Client: The target is a PhoU domain-containing protein from Nitrososphaerota, possibly one domain of it, and the binder is an antibody Fv.
Target sequence: MAHVAKPLDNTLEAFQNIEDAISDIRSQKNVMTNPAMISDYDKILAYLEKASDDLINAIVIFRRHEGSL
Starting heavy and light chains, each numbered straight along its length: VH: QVQLQESGPGLVKPSETLSLTCAVSGYSISSGYLWGWIRQPPGKGLEWIGSIYKSGRTSYNPSLKSRVTISVDTSKNQFSLKLSSVTAADTAVYYCAGDNELRLNFDNWGQGTLVTVSS VL: QSVLTQPPSVSAAPGQKVTISCSGSSSNIGDYYVSWYQQLPGTAPKRLIYDDSYRPSGIPDRFSGSKSGTSATLGITGLQTGDEADYYCGTYQPGSGFVFGGGTKLEIK

This is the structural model for those sequences.
């Protein structure tokens, strides 16, 4: 088994967990009426979306080594 | 086996909204990572329109961003494209596609559907 | 014009070998994996190569991909008449998202 197989799987899982959180937050925001809460949720989404993008970049790097033993 | 099928009107009037749906079968849309729309004007090359993550967040081609909305409906196992304010330049074959391993490429494609913008 | 430059056409006889180039920049091909797509006449594109050089299951080993610096190459050996198609490279381009090359028409004489 390649050294990167387990860390890659964990990083893919982290990506999926962040995407699930983004989905939940977007759903809650869609029914909000309080402008201050909507603004805070927008800030939270911005941070989570950046983290998701950073995880994608890490996953791309892991995949370069996917076939190594 | 994963299959993608585009559906929607083949003829759209200028200034109206082009609306397409991609039905995914043989695979849960939430098991994929990224779902995209690509178009090809007759006799021309491929142009990426945008993609949607399973979370509902989107990434759009900057040249189209102001007119594009991509959405996903996991309960129907579908994702959709809306392109507003169309002109003759938007006449193309429209493909849906998936990135099911998060490799930033498209491992599965629909058959394509021609949309003509004409008055 | 496309950010990724491909020759408009290439041609070869059956049984021969051909290469199709895809020229980009350090910010796209240099930093990101390249994928290749085959589009047979009247059909949807199909992925031939991913991650610069890997073949999906079911793609014959006569299709190969490589990358050097800011240029990627699709190689096809043992050419068959059924290989007559348009071929596109694709990769990520910061600021633009996913981008395709302009396409190369392969003609089997």
């Amino acid at each position: 088994m390649a050294h990167v197989a387990k860390p890659l799987d964990n990083t893919l899982e982290a990506f999926q967990n962040i995407e699930d959180a983004i989905s939940d937050i977007r759903s809650q925001k869609n029914v909000m009426t309080n402008p201050a809460m909507i603004s805070d949720y927008d800030k939270i989404l911005a941070y989570l979306e950046k983290a998701s993008d950073d995880l994608i970049n890490a996953i791309v790097i892991f995949r370069r080594h996917e076939g190594s033993l | 086996q994963v299959q993608l099928q585009e559906s929607g009107p083949g003829l759209v009037k200028p200034s109206e909204t082009l609306s397409l749906t991609c039905a995914v079968s043989g695979y849960s849309i939430s098991s994929g990572y990224l779902w995209g729309w690509i178009r090809q004007p007759p006799g021309k090359g491929l142009e990426w329109i945008g993609s949607i993550y399973k979370s509902g967040r989107t990434s759009y081609n900057p040249s189209l961003k102001s007119r594009v909305t991509i959405s996903v409906d996991t309960s129907k196992n579908q994702f959709s494209l809306k392109l507003s304010s169309v002109t003759a330049a938007d006449t193309a074959v429209y493909y849906c596609a998936g990135d099911n391993e998060l490799r930033l490429n498209f491992d599965n494609w629909g058959q394509g559907t021609l949309v003509t913008v004409s008055s | 014009q496309s950010v990724l430059t491909q020759p408009p056409s290439v041609s070869a006889a059956p049984g021969q070998k051909v290469t199709i180039s895809c020229s980009g920049s350090s910010s796209n091909i240099g930093d990101y994996y390249v994928s290749w797509y085959q589009q047979l006449p009247g059909t949807a594109p199909k992925r031939l190569i991913y991650d610069d050089s890997y073949r999906p299951s079911g793609i014959p080993d006569r299709f190969s991909g490589s990358k050097s610096g800011t240029s990627a190459t699709l190689g096809i050996t043992g050419l068959q008449t059924g290989d007559e198609a348009d071929y596109y490279c694709g990769t990520y381009q910061p600021g633009s998202g996913f981008v395709f090359g302009g396409g190369t028409k392969l003609e089997i004489k």
Everything discussed here, structures and outcomes alike, is computed; none of it has been measured. The first variant carries two substitutions, heavy R57T in CDR-H2 and heavy E101V in CDR-H3. How does it compare with the starting design?

Consultant: It is expected to hurt, so the starting design remains the incumbent. Neither is placed reliably against the target, so the contacts can't say why. Both substitutions remove a charge, which may matter, but that is only an inference.

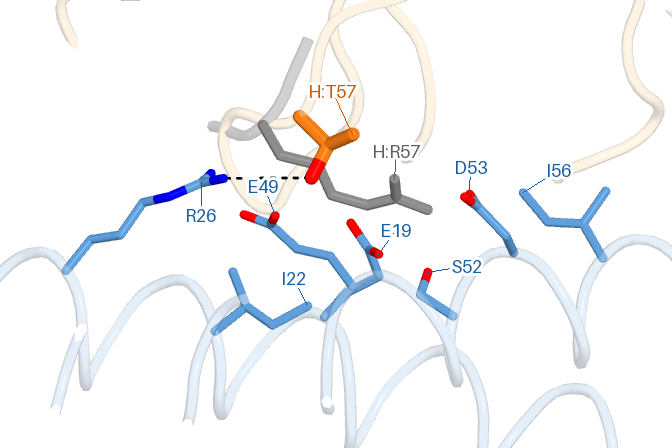
Heavy R57T, with the old side chain gray, the new one orange and target residues including E19, R26, E49 and D53 blue. Here and below, any dashes link polar atoms that lie close in one sampled model; the discussion ignores those that don't recur across predictions.

Client: Next come heavy Y53D and heavy S55G, both in CDR-H2. What happens?

Consultant: The variant comes out behind in the prediction, and the incumbent stands. Again there is no trustworthy pose on either side. Y53D swaps an aromatic ring for a negative charge, and S55G strips off a small polar side chain; the model can't separate their effects.

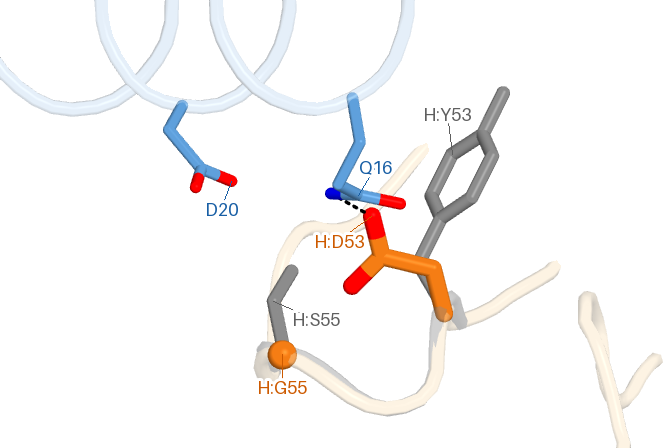
Heavy Y53D and S55G near target Q16 and D20, with the old binder laid onto the new pose.

Client: What about heavy S55L in CDR-H2 with heavy L102V in CDR-H3?

Consultant: This pair is predicted to be deleterious and is dropped. S55L puts a greasy side chain where a small polar one was, while L102V only trims a nonpolar one. With no dependable contacts before or after, the cause stays open.

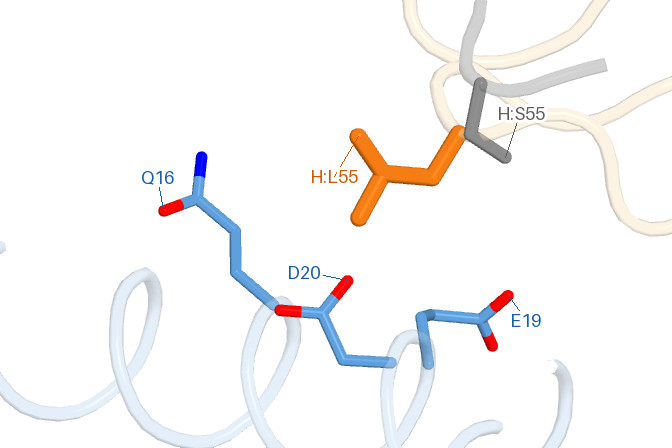
Heavy S55L near target Q16, E19 and D20, with the old binder laid onto the new pose.

Client: And heavy R57I in CDR-H2 together with heavy E101N in CDR-H3?

Consultant: The modelled interaction gets weaker, so the incumbent is unchanged. As with R57T and E101V, both positions lose their charge and the result is worse. That repetition is suggestive, but the two positions change together both times, and the poses are too uncertain to show a lost contact.

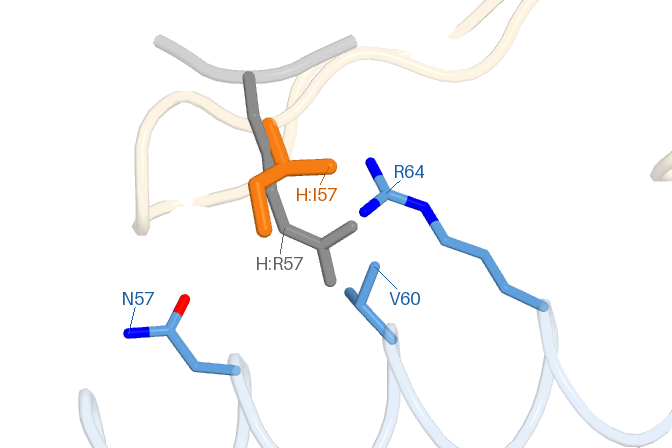
Heavy R57I near target N57, V60 and R64, with the old binder laid onto the new pose.

Client: Now heavy R57I again, this time with light Y33N in CDR-L1?

Consultant: It falls behind the incumbent too. Position 57 has now lost its arginine in three variants, with two different partners, and each is predicted to bind less well. Y33N also gives up an aromatic ring, so the blame can't be assigned, and no reliable contacts settle it.

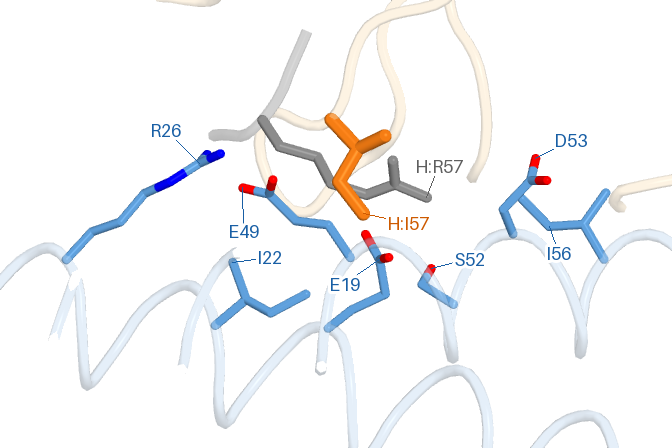
Heavy R57I, with target residues including E19, R26, E49 and D53 drawn.

Client: Turning to the light chain, how do D31E in CDR-L1 and D51S in CDR-L2 fare?

Consultant: This variant comes out ahead in the prediction and becomes the incumbent, so both substitutions carry forward. The old contacts are unreadable. In the new model, light E31 has no lasting contact with the target and light S51 only grazes target R64. Those contacts don't explain the gain, and nothing separates the two changes.

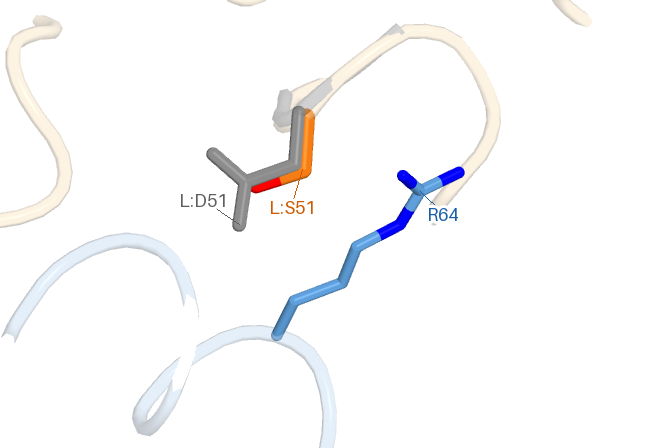
Light D51S near target R64, with the old binder laid onto the new pose.

Client: On that incumbent, what do heavy Y53F in CDR-H2 and heavy N105D in CDR-H3 do?

Consultant: The modelled interface improves, and both substitutions are kept. Heavy Y53 rests against target I56; heavy F53 reaches F15 and E19 as well. Heavy 105 has no steady contact either way. Elsewhere, the backbones of heavy S31 and G32 and the side chain of heavy K54 gain hydrogen bonds to target Q16, while heavy L102, heavy L104 and light Y33 lose some packing on I59 or V60. Wider nonpolar contact at position 53 is a plausible reason, though N105D isn't tested alone.

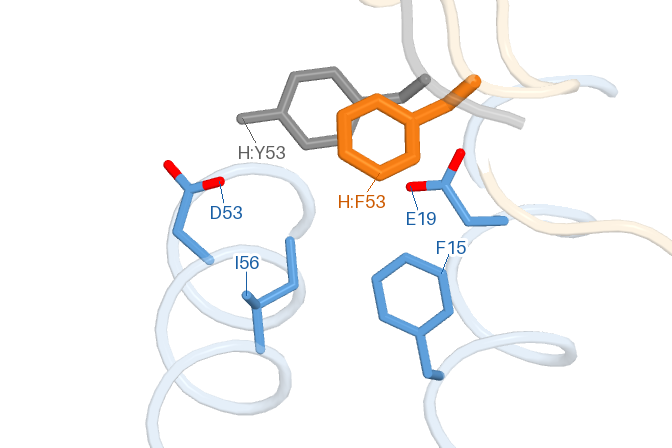
Heavy Y53F, with target F15, E19, D53 and I56 drawn.

Client: Next, heavy Y33W and light Y33R, one in CDR-H1 and the other in CDR-L1?

Consultant: They are expected to hurt, and the incumbent holds. Heavy Y33 lies against target L12, F15 and Q16; heavy W33 lets go of L12, and the nearby hydrogen bonds to Q16 from heavy S31, G32 and K54 vanish. Light Y33 touches R63 and R64 and hydrogen-bonds to their backbones, whereas light R33 only touches R64. Placing a positive charge beside two target arginines probably doesn't help.

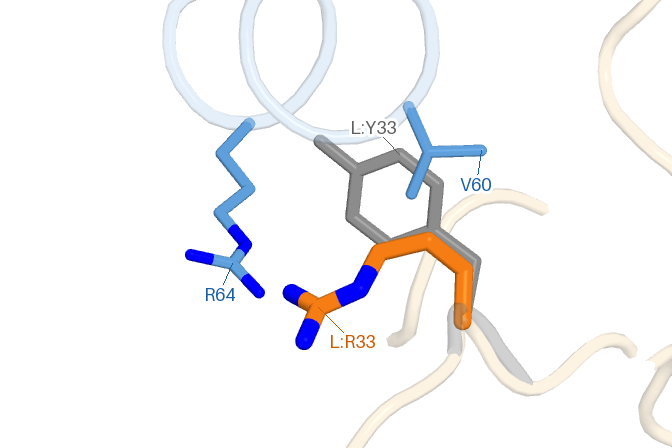
Light Y33R near target V60 and R64, with the old binder laid onto the new pose.

Client: And heavy Y33G with light Y32F, in the same two loops?

Consultant: The variant is predicted to be deleterious. Heavy G33 has no side chain to cover L12, F15 and Q16, so that contact goes. Heavy G32 loses its backbone hydrogen bond to Q16 and heavy L102 leaves L12, though heavy L104 gains V60. Light Y32 has no firm contact to lose, and light F32 merely brushes N57 and R64. The missing aromatic ring on the heavy chain is the likelier reason.

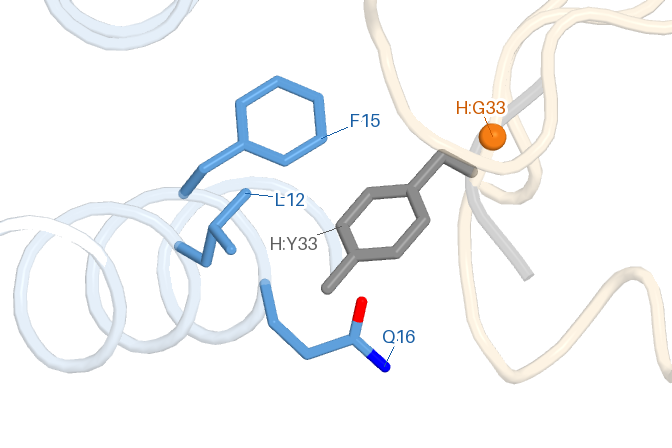
Heavy Y33G, with target L12, F15 and Q16 drawn.

Client: Heavy Y33F and heavy K54R look conservative. How do they do?

Consultant: Far worse than the incumbent, by the prediction. Heavy K54 hydrogen-bonds to target Q16, lies along Q16 and E19, and forms a salt bridge with D20; heavy Y33 covers L12, F15 and Q16. The variant's pose can't be trusted, so none of this can be followed into the new model. Arginine keeps the charge and phenylalanine keeps the ring, so the size of the drop goes unexplained.

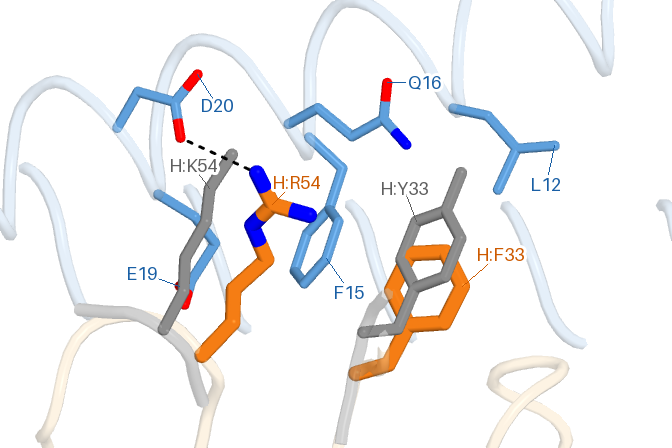
Heavy K54R and Y33F, with target L12, F15, Q16, E19 and D20 drawn.

Client: What if both tyrosines become acidic, heavy Y33E and light Y32E?

Consultant: The modelled interaction gets much weaker, and the incumbent stays. Heavy Y33 again has the L12, F15 and Q16 contact at stake, while light Y32 has none that lasts. No reliable pose survives. A charged side chain is a poor match for the nonpolar L12 and F15, which probably contributes.

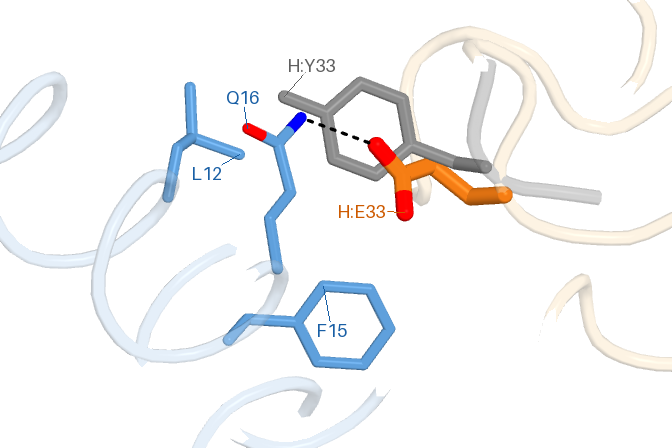
Heavy Y33E, with target L12, F15 and Q16 drawn.

Client: Then heavy G32T in CDR-H1 and heavy F53R in CDR-H2?

Consultant: This one also comes out behind. Heavy R53 gains salt bridges with target E19 and D53 and a hydrogen bond to S52, but gives up F15 and I56. Heavy T32 loses the backbone hydrogen bond to Q16 that G32 makes, and those from heavy S31 and K54 go too. New charge pairs evidently don't guarantee a better prediction; the lost Q16 bonds may outweigh them.

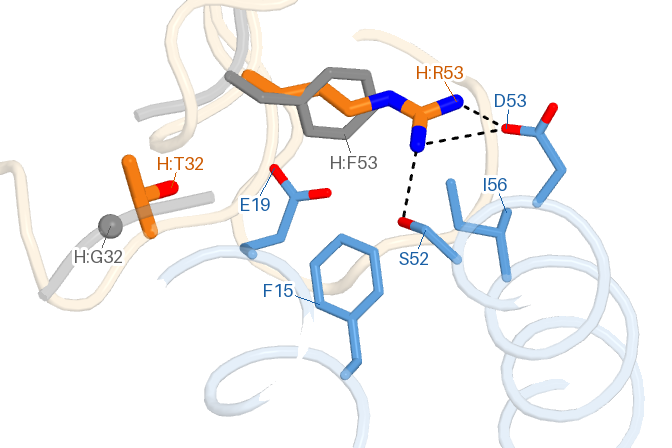
Heavy F53R and G32T, with target F15, E19, S52, D53 and I56 drawn.

Client: How about heavy G56R in CDR-H2 and light Y33T in CDR-L1?

Consultant: The modelled interface deteriorates, so neither is adopted. Heavy G56 offers a backbone hydrogen bond to target R26, and heavy R56 has no steady contact at all. Light T33 only skims V60 and R64, losing the tyrosine's hold on R63 and R64. Hydrogen bonds to Q16 from heavy G32 and K54 disappear as well, despite new contacts from heavy L104 to V60 and light Y54 to G67. Bulk at heavy 56 and a smaller side chain at light 33 are both possible causes.

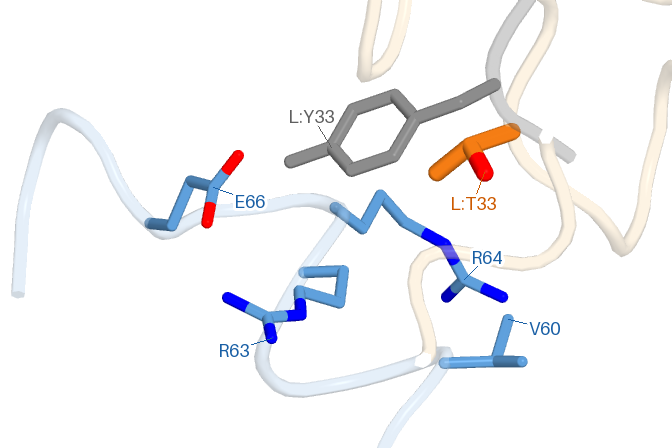
Light Y33T, with target V60, R63, R64 and E66 drawn.

Client: And heavy G56V with light Y32F?

Consultant: Predicted binding drops far below the incumbent's. The contact at risk is again the backbone hydrogen bond from heavy G56 to R26; light Y32 has no steady one. The new pose is unreliable, but as with G56R, adding a side chain in place of this glycine may be what the loop can't absorb.

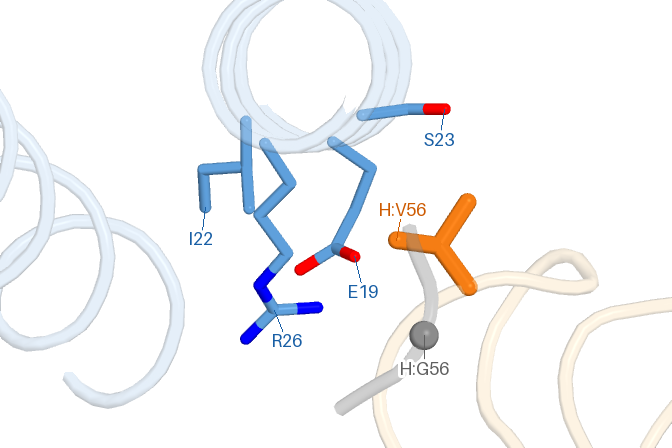
Heavy G56V, with target E19, I22, S23 and R26 drawn.

Client: The same heavy G56V, now paired with heavy R103Q in CDR-H3?

Consultant: It too lands far behind. Heavy R103 forms a salt bridge with target E66 and lies against R63, despite the like charge there. Glutamine is neutral and can't keep that salt bridge, but G56V also accompanies a large drop without R103Q, so the share due to position 103 is unknown. This pose is not dependable either.

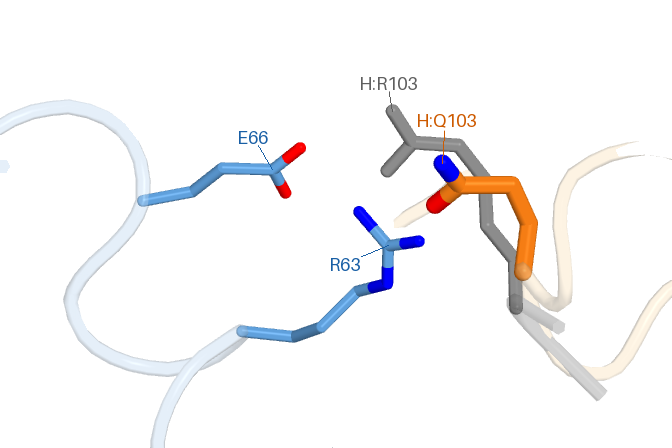
Heavy R103Q near target R63 and E66, with the variant laid onto the earlier design's pose.

Client: Next, heavy F53K in CDR-H2 and light Y33L in CDR-L1?

Consultant: This variant is far ahead in the prediction and becomes the incumbent, with both substitutions carried forward. Heavy K53 keeps F15 and E19 but leaves I56. Light L33 still covers R63 and R64, without the tyrosine's hydrogen bonds to their backbones. Heavy R57 now hydrogen-bonds to the backbone of E49, having dropped its salt bridge with E19 and hydrogen bond to S52, and heavy L102 and L104 gain I59 and V60. A positive charge near E19 is favorable, but heavy R53 has that too and falls behind alongside G32T, so charge alone isn't the explanation.

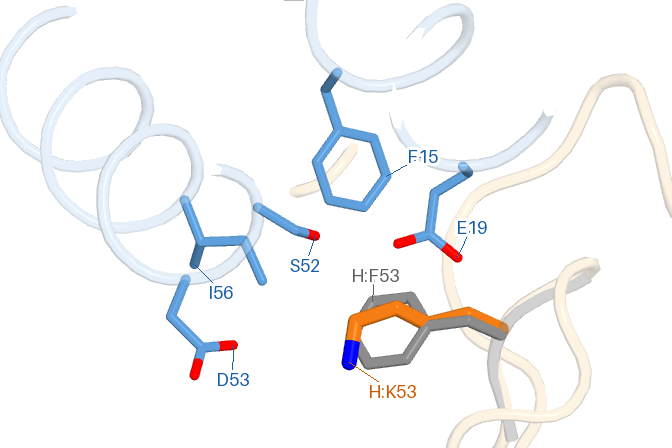
Heavy F53K, with target F15, E19, S52, D53 and I56 drawn.

Client: On this incumbent, what do light Y32F in CDR-L1 and light Y54L in CDR-L2 change?

Consultant: Almost nothing: the pair is predicted to be neutral, and the incumbent is retained. Light Y32 now hydrogen-bonds to target N57 and touches V60; light F32 keeps only V60. Light L54 settles against E66 and G67, where Y54 has just a glancing contact with G67. The loss and the gain may cancel out.

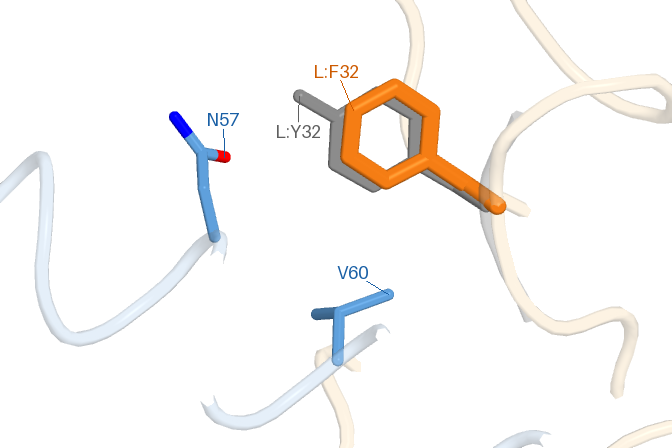
Light Y32F, with target N57 and V60 drawn.

Client: Which design is best overall, then?

Consultant: The one with heavy Y53K and N105D and light D31E, Y33L and D51S. It is predicted to be far better than the start, though its modelled interface earns only moderate confidence.
Best design, heavy and light chains: VH: QVQLQESGPGLVKPSETLSLTCAVSGYSISSGYLWGWIRQPPGKGLEWIGSIKKSGRTSYNPSLKSRVTISVDTSKNQFSLKLSSVTAADTAVYYCAGDNELRLDFDNWGQGTLVTVSS VL: QSVLTQPPSVSAAPGQKVTISCSGSSSNIGEYLVSWYQQLPGTAPKRLIYSDSYRPSGIPDRFSGSKSGTSATLGITGLQTGDEADYYCGTYQPGSGFVFGGGTKLEIK

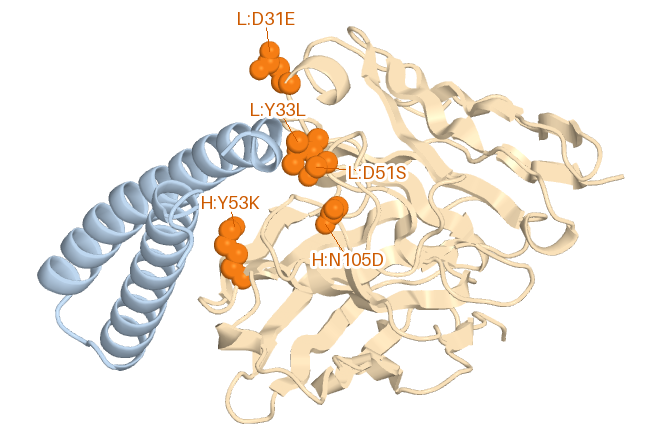
The whole final complex, with the target pale blue, the binder pale orange and the side chains that differ from the start as orange spheres.

Client: So what does this target want from a binder?

Consultant: The predictions favor a heavy chain that does most of the work. At heavy 33 they favor tyrosine, over target L12, F15 and Q16: tryptophan, glycine, phenylalanine and glutamate all come in variants that lose, though each has a partner. At heavy 53, phenylalanine and then lysine come with gains, while aspartate and arginine come with losses; a long side chain that reaches F15 and E19 seems useful, but length or charge alone isn't enough.

The acidic patch favors basic side chains. Heavy K54 pairs with D20 and heavy R57 with D53, and every variant that replaces either one falls behind. On the other side, heavy R103 pairs with E66, and light E31 with R64. Heavy L102 and L104 cover nonpolar residues such as I56, and are best kept nonpolar.

Small residues matter too. Heavy G32 and G56 give backbone hydrogen bonds to Q16 and R26, and no variant with a larger residue at either place does well. Heavy S55 bonds to E19, and both glycine and leucine there accompany losses. At light 33, leucine comes with a large gain, while asparagine, arginine and threonine come with losses, so a nonpolar side chain over R63 and R64 looks the safer choice.

What to avoid, then, is bulk at those glycines, acid at heavy 33 or 53, and loss of the basic residues facing the acidic patch. Since every variant changes two positions at once, these remain leanings of the model, not isolated effects.